# Interface mutations in a nanobody designed against an NTF2 family protein

The target is a nuclear transport factor 2 (NTF2) family protein from the TACK group.

Target sequence: MNADQKTLTEVTQTLKGMFEAYKRKDLSGVLSYWATDSDIVIIGSGEDEKAVGIGKVVEGLLRDWAQADITAIGVKNFTVSAAGVVAWFAADFTYNYKVQGKEGALPGRLTGVVEKRNGKWLWVQMHFSTPSTVQDKGQSWPKP

Starting nanobody, numbered sequentially along the chain: EVQLVESGGGLVQAGGSLRLSCVASGIISSLKLAAWYRQPPGNERDWVATIVGETPFLADSVKGRFTVSRDNAKNTLYLQMNSLEPEDTATYYCWDALRKIWGQGTLVTVSS

Computed backbone of the complex, before any changes:
């Protein structure tokens, strides 16, 4: 169900804060937005990008930052739903980055789940994906 | 109550070495995910090194000069600092990711 205005504002702020820390390569800043439960999950777009638990999340962040500078984050069509102390969101989402001075962009879609604990929305799940390269527009299934 | 205590800081000449220790006291079962940060005078805290499992990660500015390690039996995180430069002058902090706590810091001063 759609979030009320207060929840929408708060979840928007946690998304902005977390990704600003990510752009700064601020490990403690990013992790301040995350829960530390053993079952938190980040799924990225790469074949080897599933991180379960905060240790694997840290490994993923440090790898990301060793390979690129993140120059901008683009968000469109942001929607937030909530029930009780849990909220979930979806967006069209773009990472803009530099590798050795060369600019790149990775457009895709982001979903996430946050849980409110002690007045703060903590991230418990995030998933970023890109459209399949083996499905043409209008295809629900890749050709066998 | 859980506290992180750094030690091993001090004054050293450029080119010298120091070994910093961060000991967890209280009911920390391990420093499984801990990091070193440093805050140069008048500047923000910067990440220096992290160890995750057995794998060390180091900031580019200290690669080849610093080494991070952990002794799980002693609940201790180490930072070995070699070939120190005046730019390494800072207060060095230990950070526990799981508990989101900081130590009090240990000052390192590198003289030219």
């Amino acid at each position: 169900m759609n979030a009320d205005q207060k929840t929408l504002t708060e979840v928007t702020q946690t998304l902005k804060g977390m990704f600003e820390a990510y752009k700064r390569k601020d490990l403690s800043g990013v992790l301040s937005y995350w829960a530390t439960d053993s079952d938190i999950v980040i799924i990225g777009s790469g074949e080897d990008e599933k991180a379960v638990g905060i240790g694997k999340v840290v490994e993923g962040l440090l790898r990301d930052w060793a390979q690129a500078d993140i120059t901008a984050i683009g968000v469109k069509n942001f929607t937030v739903s909530a029930a009780g102390v849990v909220a979930w969101f979806a967006a069209d989402f773009t990472y803009n980055y530099k590798v050795q001075g060369k600019e790149g962009a990775l457009p895709g879609r982001l979903t996430g789940v946050v849980e409110k604990r002690n007045g703060k929305w903590l991230w418990v799940q995030m998933h970023f994906s890109t459209p399949s390269t083996v499905q043409d527009k209008g295809q629900s299934w890749p050709k066998p | 109550e859980v506290q992180l205590v750094e030690s091993g800081g001090g004054l050293v000449q450029a080119g010298g070495s120091l070994r910093l220790s961060c000991v967890a006291s209280g009911i920390i079962s391990s420093l499984k995910l801990a990091a070193w940060y440093r805050q140069p005078p008048g500047n923000e805290r910067d990440w220096v090194a992290t160890i995750v499992g057995e794998t060390p990660f180091l900031a580019d500015s200290v690669k080849g000069r610093f080494t991070v390690s952990r002794d799980n039996a002693k609940n201790t995180l180490y930072l070995q600092m070699n070939s120190l430069e005046p730019e390494d002058t800072a207060t060095y902090y230990c950070w526990d990711a799981l508990r989101k706590i900081w130590g009090q810091g240990t000052l390192v001063t590198v003289s030219s």

All structures here are computed, and every statement about binding is a prediction from the modelled interface rather than a measurement.

## The CDR3 and CDR2 loops

The first mutant combines W95→D and A97→S in the nanobody's CDR3, and predicted affinity falls relative to the starting design. A large aromatic side chain gives way to a short acid, while a methyl group acquires a hydroxyl. Lost hydrophobic surface is a plausible cause, but neither design is placed reliably on the target, and the two effects cannot be separated.

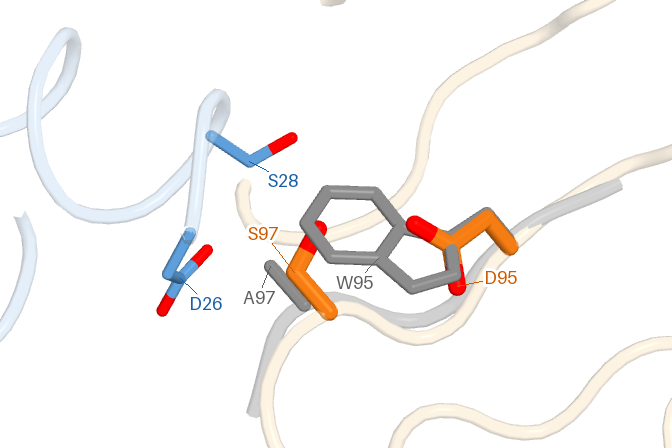
W95→D and A97→S near target D26 and S28, with the earlier binder overlaid on the mutant's pose; old side chains are gray, new ones orange and target residues blue. The close-ups each come from a single predicted structure, whose polar contacts are dashed; the discussion ignores those that don't recur across predictions.

Pairing T50→Y in CDR2 with L98→T in CDR3 is also disfavored by the calculation. The former adds a bulky ring, and the latter substitutes a smaller, more polar residue for a hydrophobic one. With no dependable binding geometry, the loss cannot be traced to a contact.

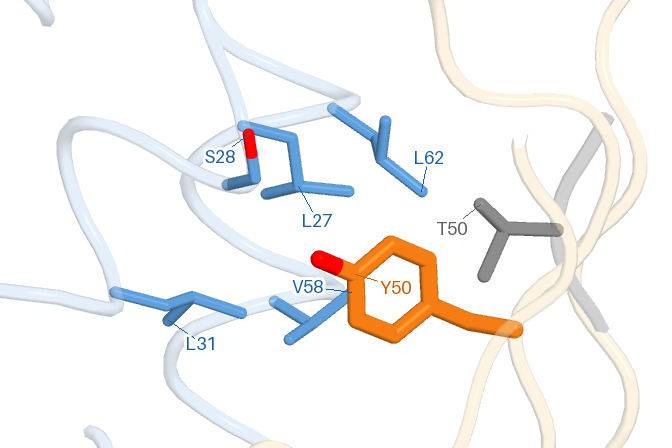
T50→Y, shown with target L27, S28, L31, V58 and L62.

L98→Y, made alone on the starting design, leaves predicted affinity about unchanged. Tyrosine offers both an aromatic face and a hydroxyl, yet the nanobody's placement remains uncertain, and the mutation is not retained.

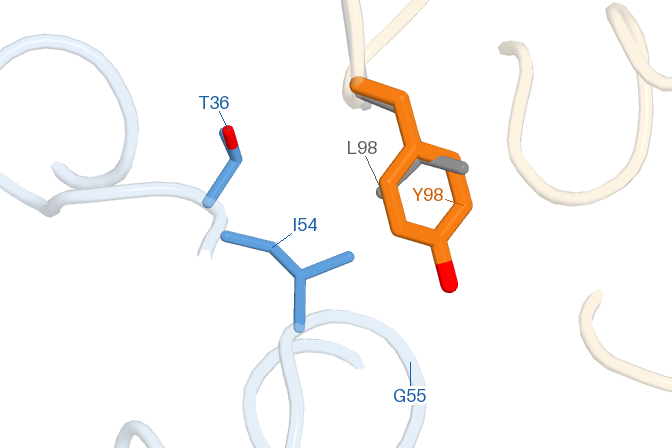
L98→Y beside target T36, I54 and G55.

With F57→L in CDR2, predicted affinity falls. Leucine preserves hydrophobic character but lacks the broad, flat surface of phenylalanine. This suggests that a ring is useful here, although neither model is certain enough to show what it touches.

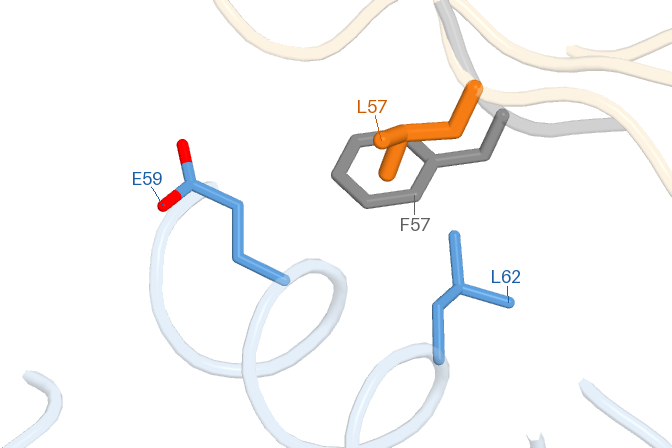
F57→L beside target E59 and L62.

The calculation disfavors L98→F. Phenylalanine differs from the tolerated tyrosine only in lacking a hydroxyl, so ring size alone is unlikely to be responsible. No trustworthy contacts explain the difference, and the starting sequence remains the best design so far.

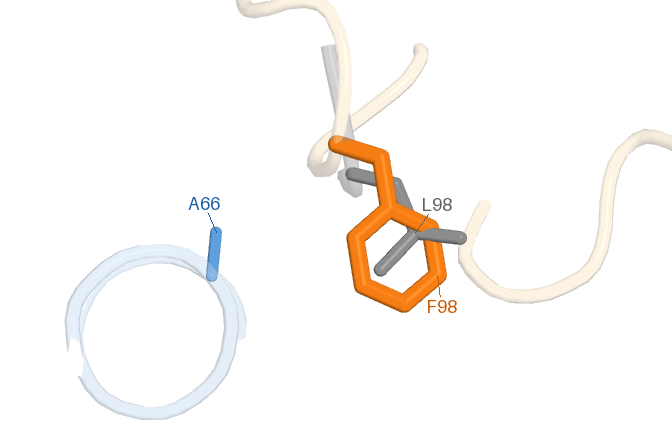
L98→F near target A66, with the earlier binder overlaid on the mutant's pose.

## The loops facing the target's helices

L33→T in CDR1 raises predicted affinity, and this mutant becomes the best design so far. The nanobody now adopts a well-defined pose, in which its T33 rests against V58 on a target helix. Threonine is shorter than leucine but still has a methyl group for packing, so it may let the loop sit closer to that helix.

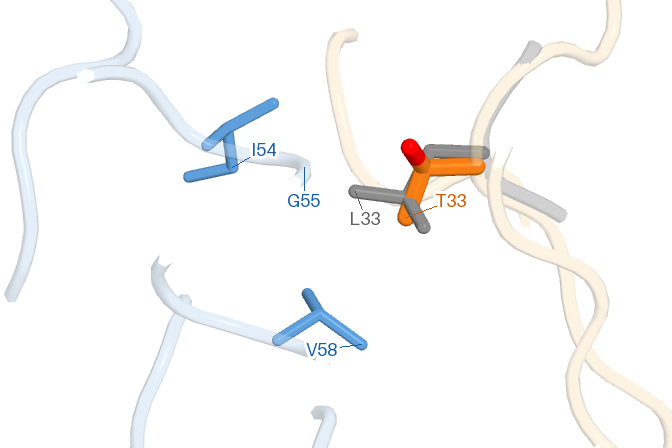
L33→T with target I54, G55 and V58.

When T50→V and K100→Y are added to this design, predicted affinity falls sharply. Beforehand, binder T50 packs against target L27 and L62, while K100 in CDR3 touches target S32 and hydrogen-bonds to the backbone of target L31 and W34. The mutant has no reliable pose. Tyrosine probably cannot reproduce the bonds of lysine's flexible, amine-tipped chain, although removing the hydroxyl at position 50 may also contribute.

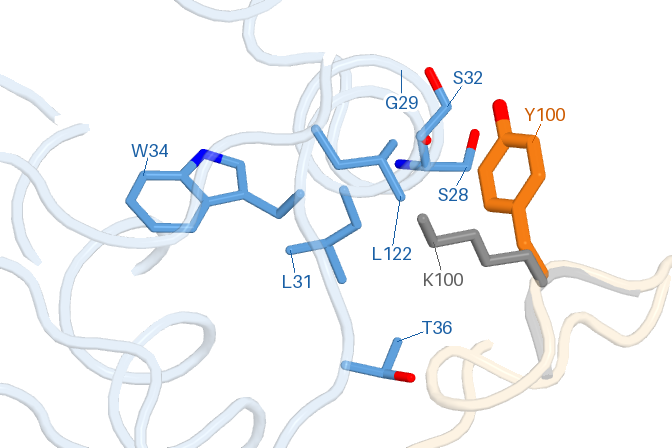
K100→Y overlaid on the earlier design's pose, among target S28, G29, L31, S32, W34, T36 and L122.

V52→F in CDR2 is strongly disfavored. The valine lies against target G55, V58 and E59, and with phenylalanine the complex is no longer well defined. Because glycine has no side chain, a compact residue can approach the helix closely here, and a benzyl group is probably too large for the same space.

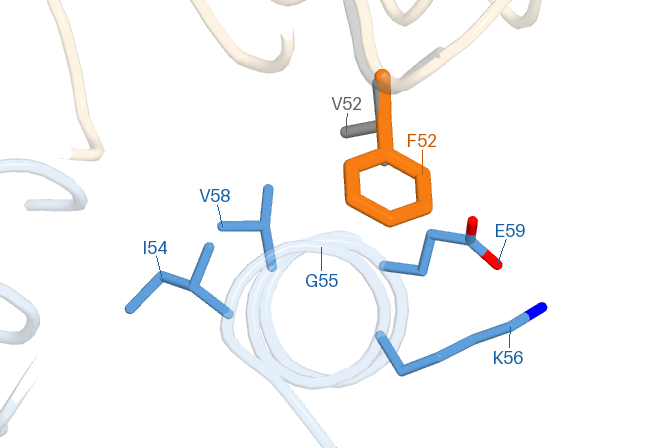
V52→F overlaid on the earlier design's pose, beside target I54, G55, K56, V58 and E59.

The next mutant carries S30→N in CDR1 and F57→W in CDR2, and predicted affinity rises. Binder position 30 makes no persistent target contact in either form. At position 57, phenylalanine packs against target E59 and L62, whereas tryptophan meets L62 and R63. The broader indole may better cover the leucine and the arginine's long side chain, though neither mutation is tested alone. Both join L33→T in the best design so far.

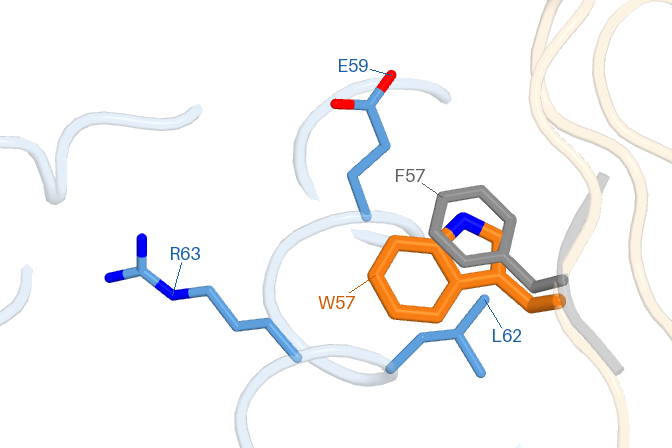
F57→W with target E59, L62 and R63.

Together, T33→D and T50→V lower predicted affinity steeply. The binder's threonines contact a hydrophobic surface, T33 at target V58 and T50 at target L27 and L62, and the mutant cannot be placed with confidence. A carboxylate beside valine could be costly to desolvate. However, T50→V also appears in the earlier large loss, so its share remains open.

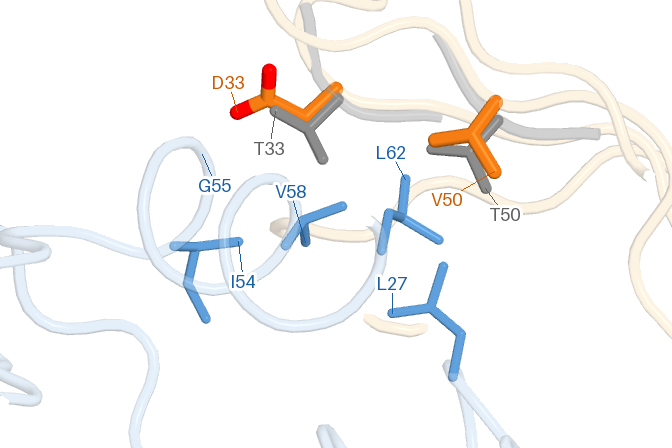
T33→D and T50→V with target L27, I54, G55, V58 and L62.

## CDR3 and the surface around target L31

K100→L alone is strongly disfavored by the calculation. In the best design so far, the lysine hydrogen-bonds to the backbone of target L31 and W34 and lies against target T36. Leucine's side chain cannot donate a hydrogen bond, and the defined pose is lost. The lysine thus appears to anchor CDR3 to backbone carbonyls where a target helix runs into a loop.

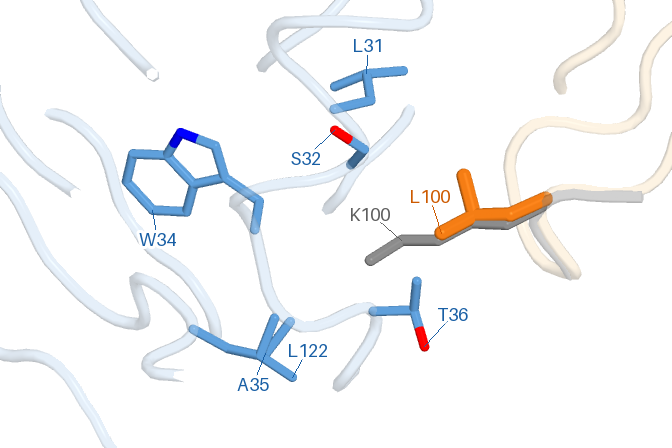
K100→L among target L31, S32, W34, A35, T36 and L122.

Predicted affinity also falls sharply with A97→E. The alanine only grazes target L31, T36 and I54, and the glutamate mutant has no settled placement. Such light contact need not imply spare room: glutamate probably brings both excess length and an uncompensated charge into a largely nonpolar gap.

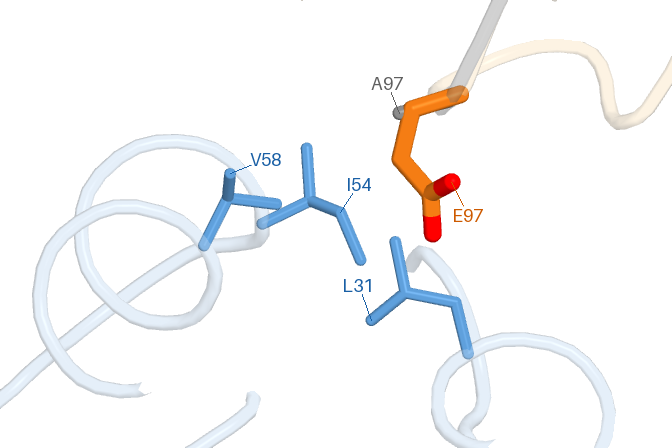
A97→E overlaid on the earlier design's pose, near target L31, I54 and V58.

A97→Y is likewise heavily disfavored. The tyrosine does find partners in target G55, V58, E59 and L62, but with the nanobody bound in a different pose. The ring seems not to fit the original arrangement, and its new contacts apparently fail to compensate for the shift.

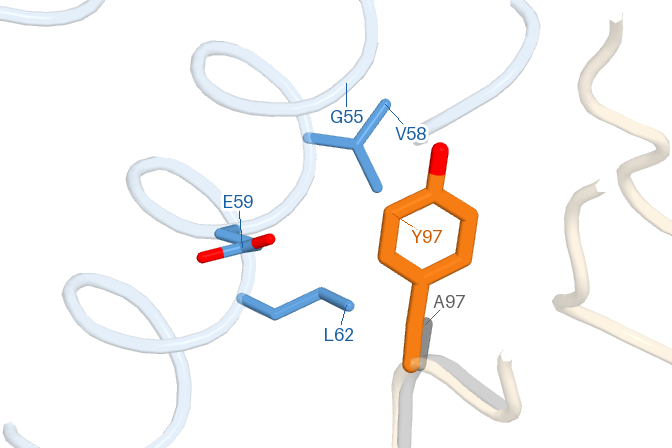
A97→Y with target G55, V58, E59 and L62, the earlier binder overlaid on the mutant's pose.

W95→Q produces a large fall in predicted affinity. The tryptophan spans target L27, S28 and L31 along a helix, and without it no dependable pose emerges. Glutamine retains a hydrogen-bond donor but has little nonpolar area, which suggests that the ring's coverage of the leucines is what matters.

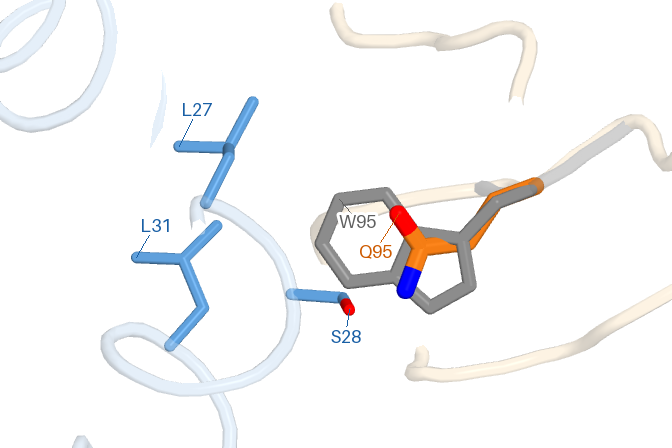
W95→Q overlaid on the earlier design's pose, beside target L27, S28 and L31.

The calculation strongly disfavors A97→L as well. Leucine should be chemically compatible with target L31 and I54, which alanine just reaches, yet the binding geometry becomes uncertain. Since acidic, aromatic and aliphatic replacements all fare poorly, size is the likeliest constraint at this position.

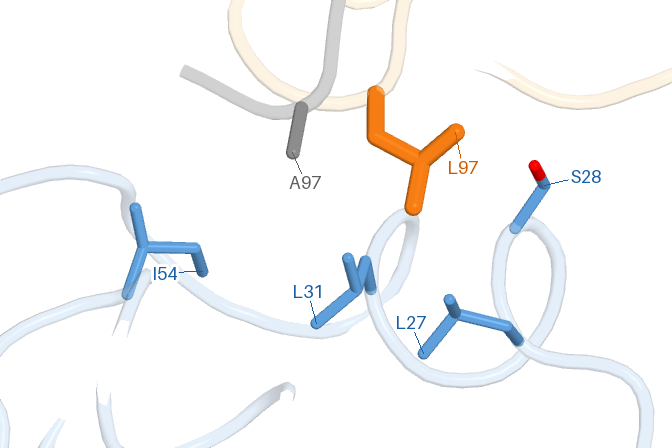
A97→L with target L27, S28, L31 and I54.

## CDR2 and CDR1 around target V58

With T50→P, predicted affinity rises sharply, and the mutation is carried into the best design so far. Proline packs against the same target residues as threonine, L27 and L62, and the new contacts appear elsewhere. Binder T33 reaches target G55, binder W57 adds target E59, and framework W47 hydrogen-bonds to the backbone of target K25. Proline removes a hydroxyl from a hydrophobic contact and restricts the backbone, either of which may seat the whole binding face more closely.

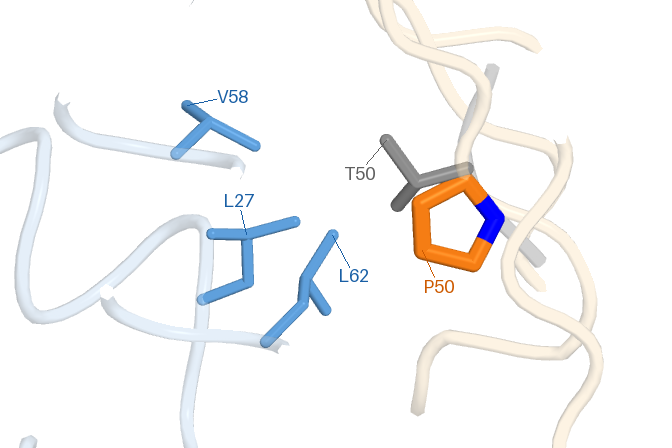
T50→P with target L27, V58 and L62.

On this background, T33→D lowers predicted affinity and is not kept. Threonine touches target G55 and V58, whereas aspartate retains only G55, consistent with a methyl group suiting the valine better than a carboxylate does. The loss is smaller than when T33→D accompanies T50→V, but the comparison cannot distinguish harm from valine from protection by proline.

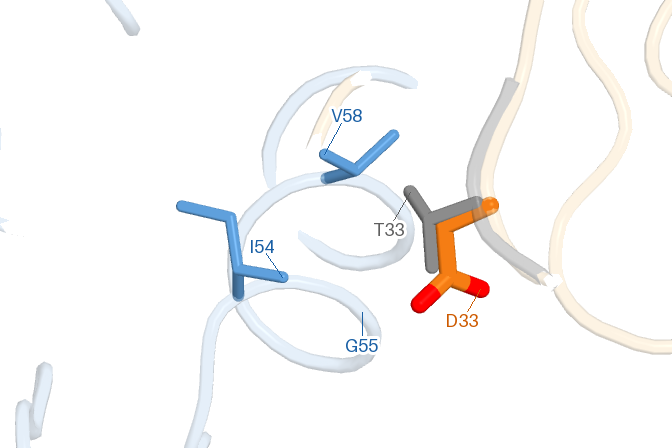
T33→D beside target I54, G55 and V58.

## The assembled interface

The best design overall carries S30→N, L33→T, T50→P and F57→W. Its predicted affinity is far above that of the starting nanobody, and its interface is modelled with confidence.

Final sequence: EVQLVESGGGLVQAGGSLRLSCVASGIISNLKTAAWYRQPPGNERDWVAPIVGETPWLADSVKGRFTVSRDNAKNTLYLQMNSLEPEDTATYYCWDALRKIWGQGTLVTVSS

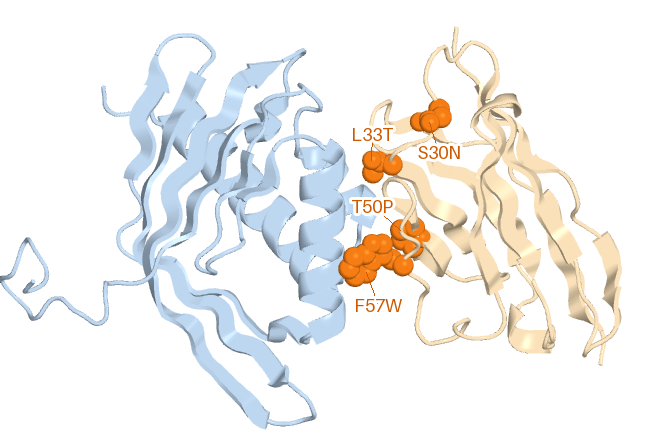
The final complex, with the target pale blue, the binder pale orange and the side chains that differ from the start as orange spheres.

The predictions favor a binder that covers the hydrophobic surface formed by target L27, L31, V58 and L62 with a mixture of broad rings and compact side chains. The rings are binder W95, over target L27, S28 and L31, and binder W57, over target E59, L62 and R63. The compact, uncharged residues are binder P50, against target L27 and L62, and binder T33 and V52, against target G55 and V58. Binder position 97 is best left as small as alanine.

Hydrogen bonds complete the modelled interface. Binder position 100 appears to need a long donor such as lysine to reach the target backbone, and binder L98 bonds through its own backbone to target T36 while touching target I54. In the nanobody framework, Y37 bonds to target S28, W102 packs against that serine, and W47 combines its bond to target K25 with packing against target L27 and L62, although no mutant tests these framework positions.

The calculation disfavors added bulk at binder positions 52 and 97, leucine or aspartate in place of T33, loss of the aromatic ring at 57 or 95, and a hydrophobic replacement for K100.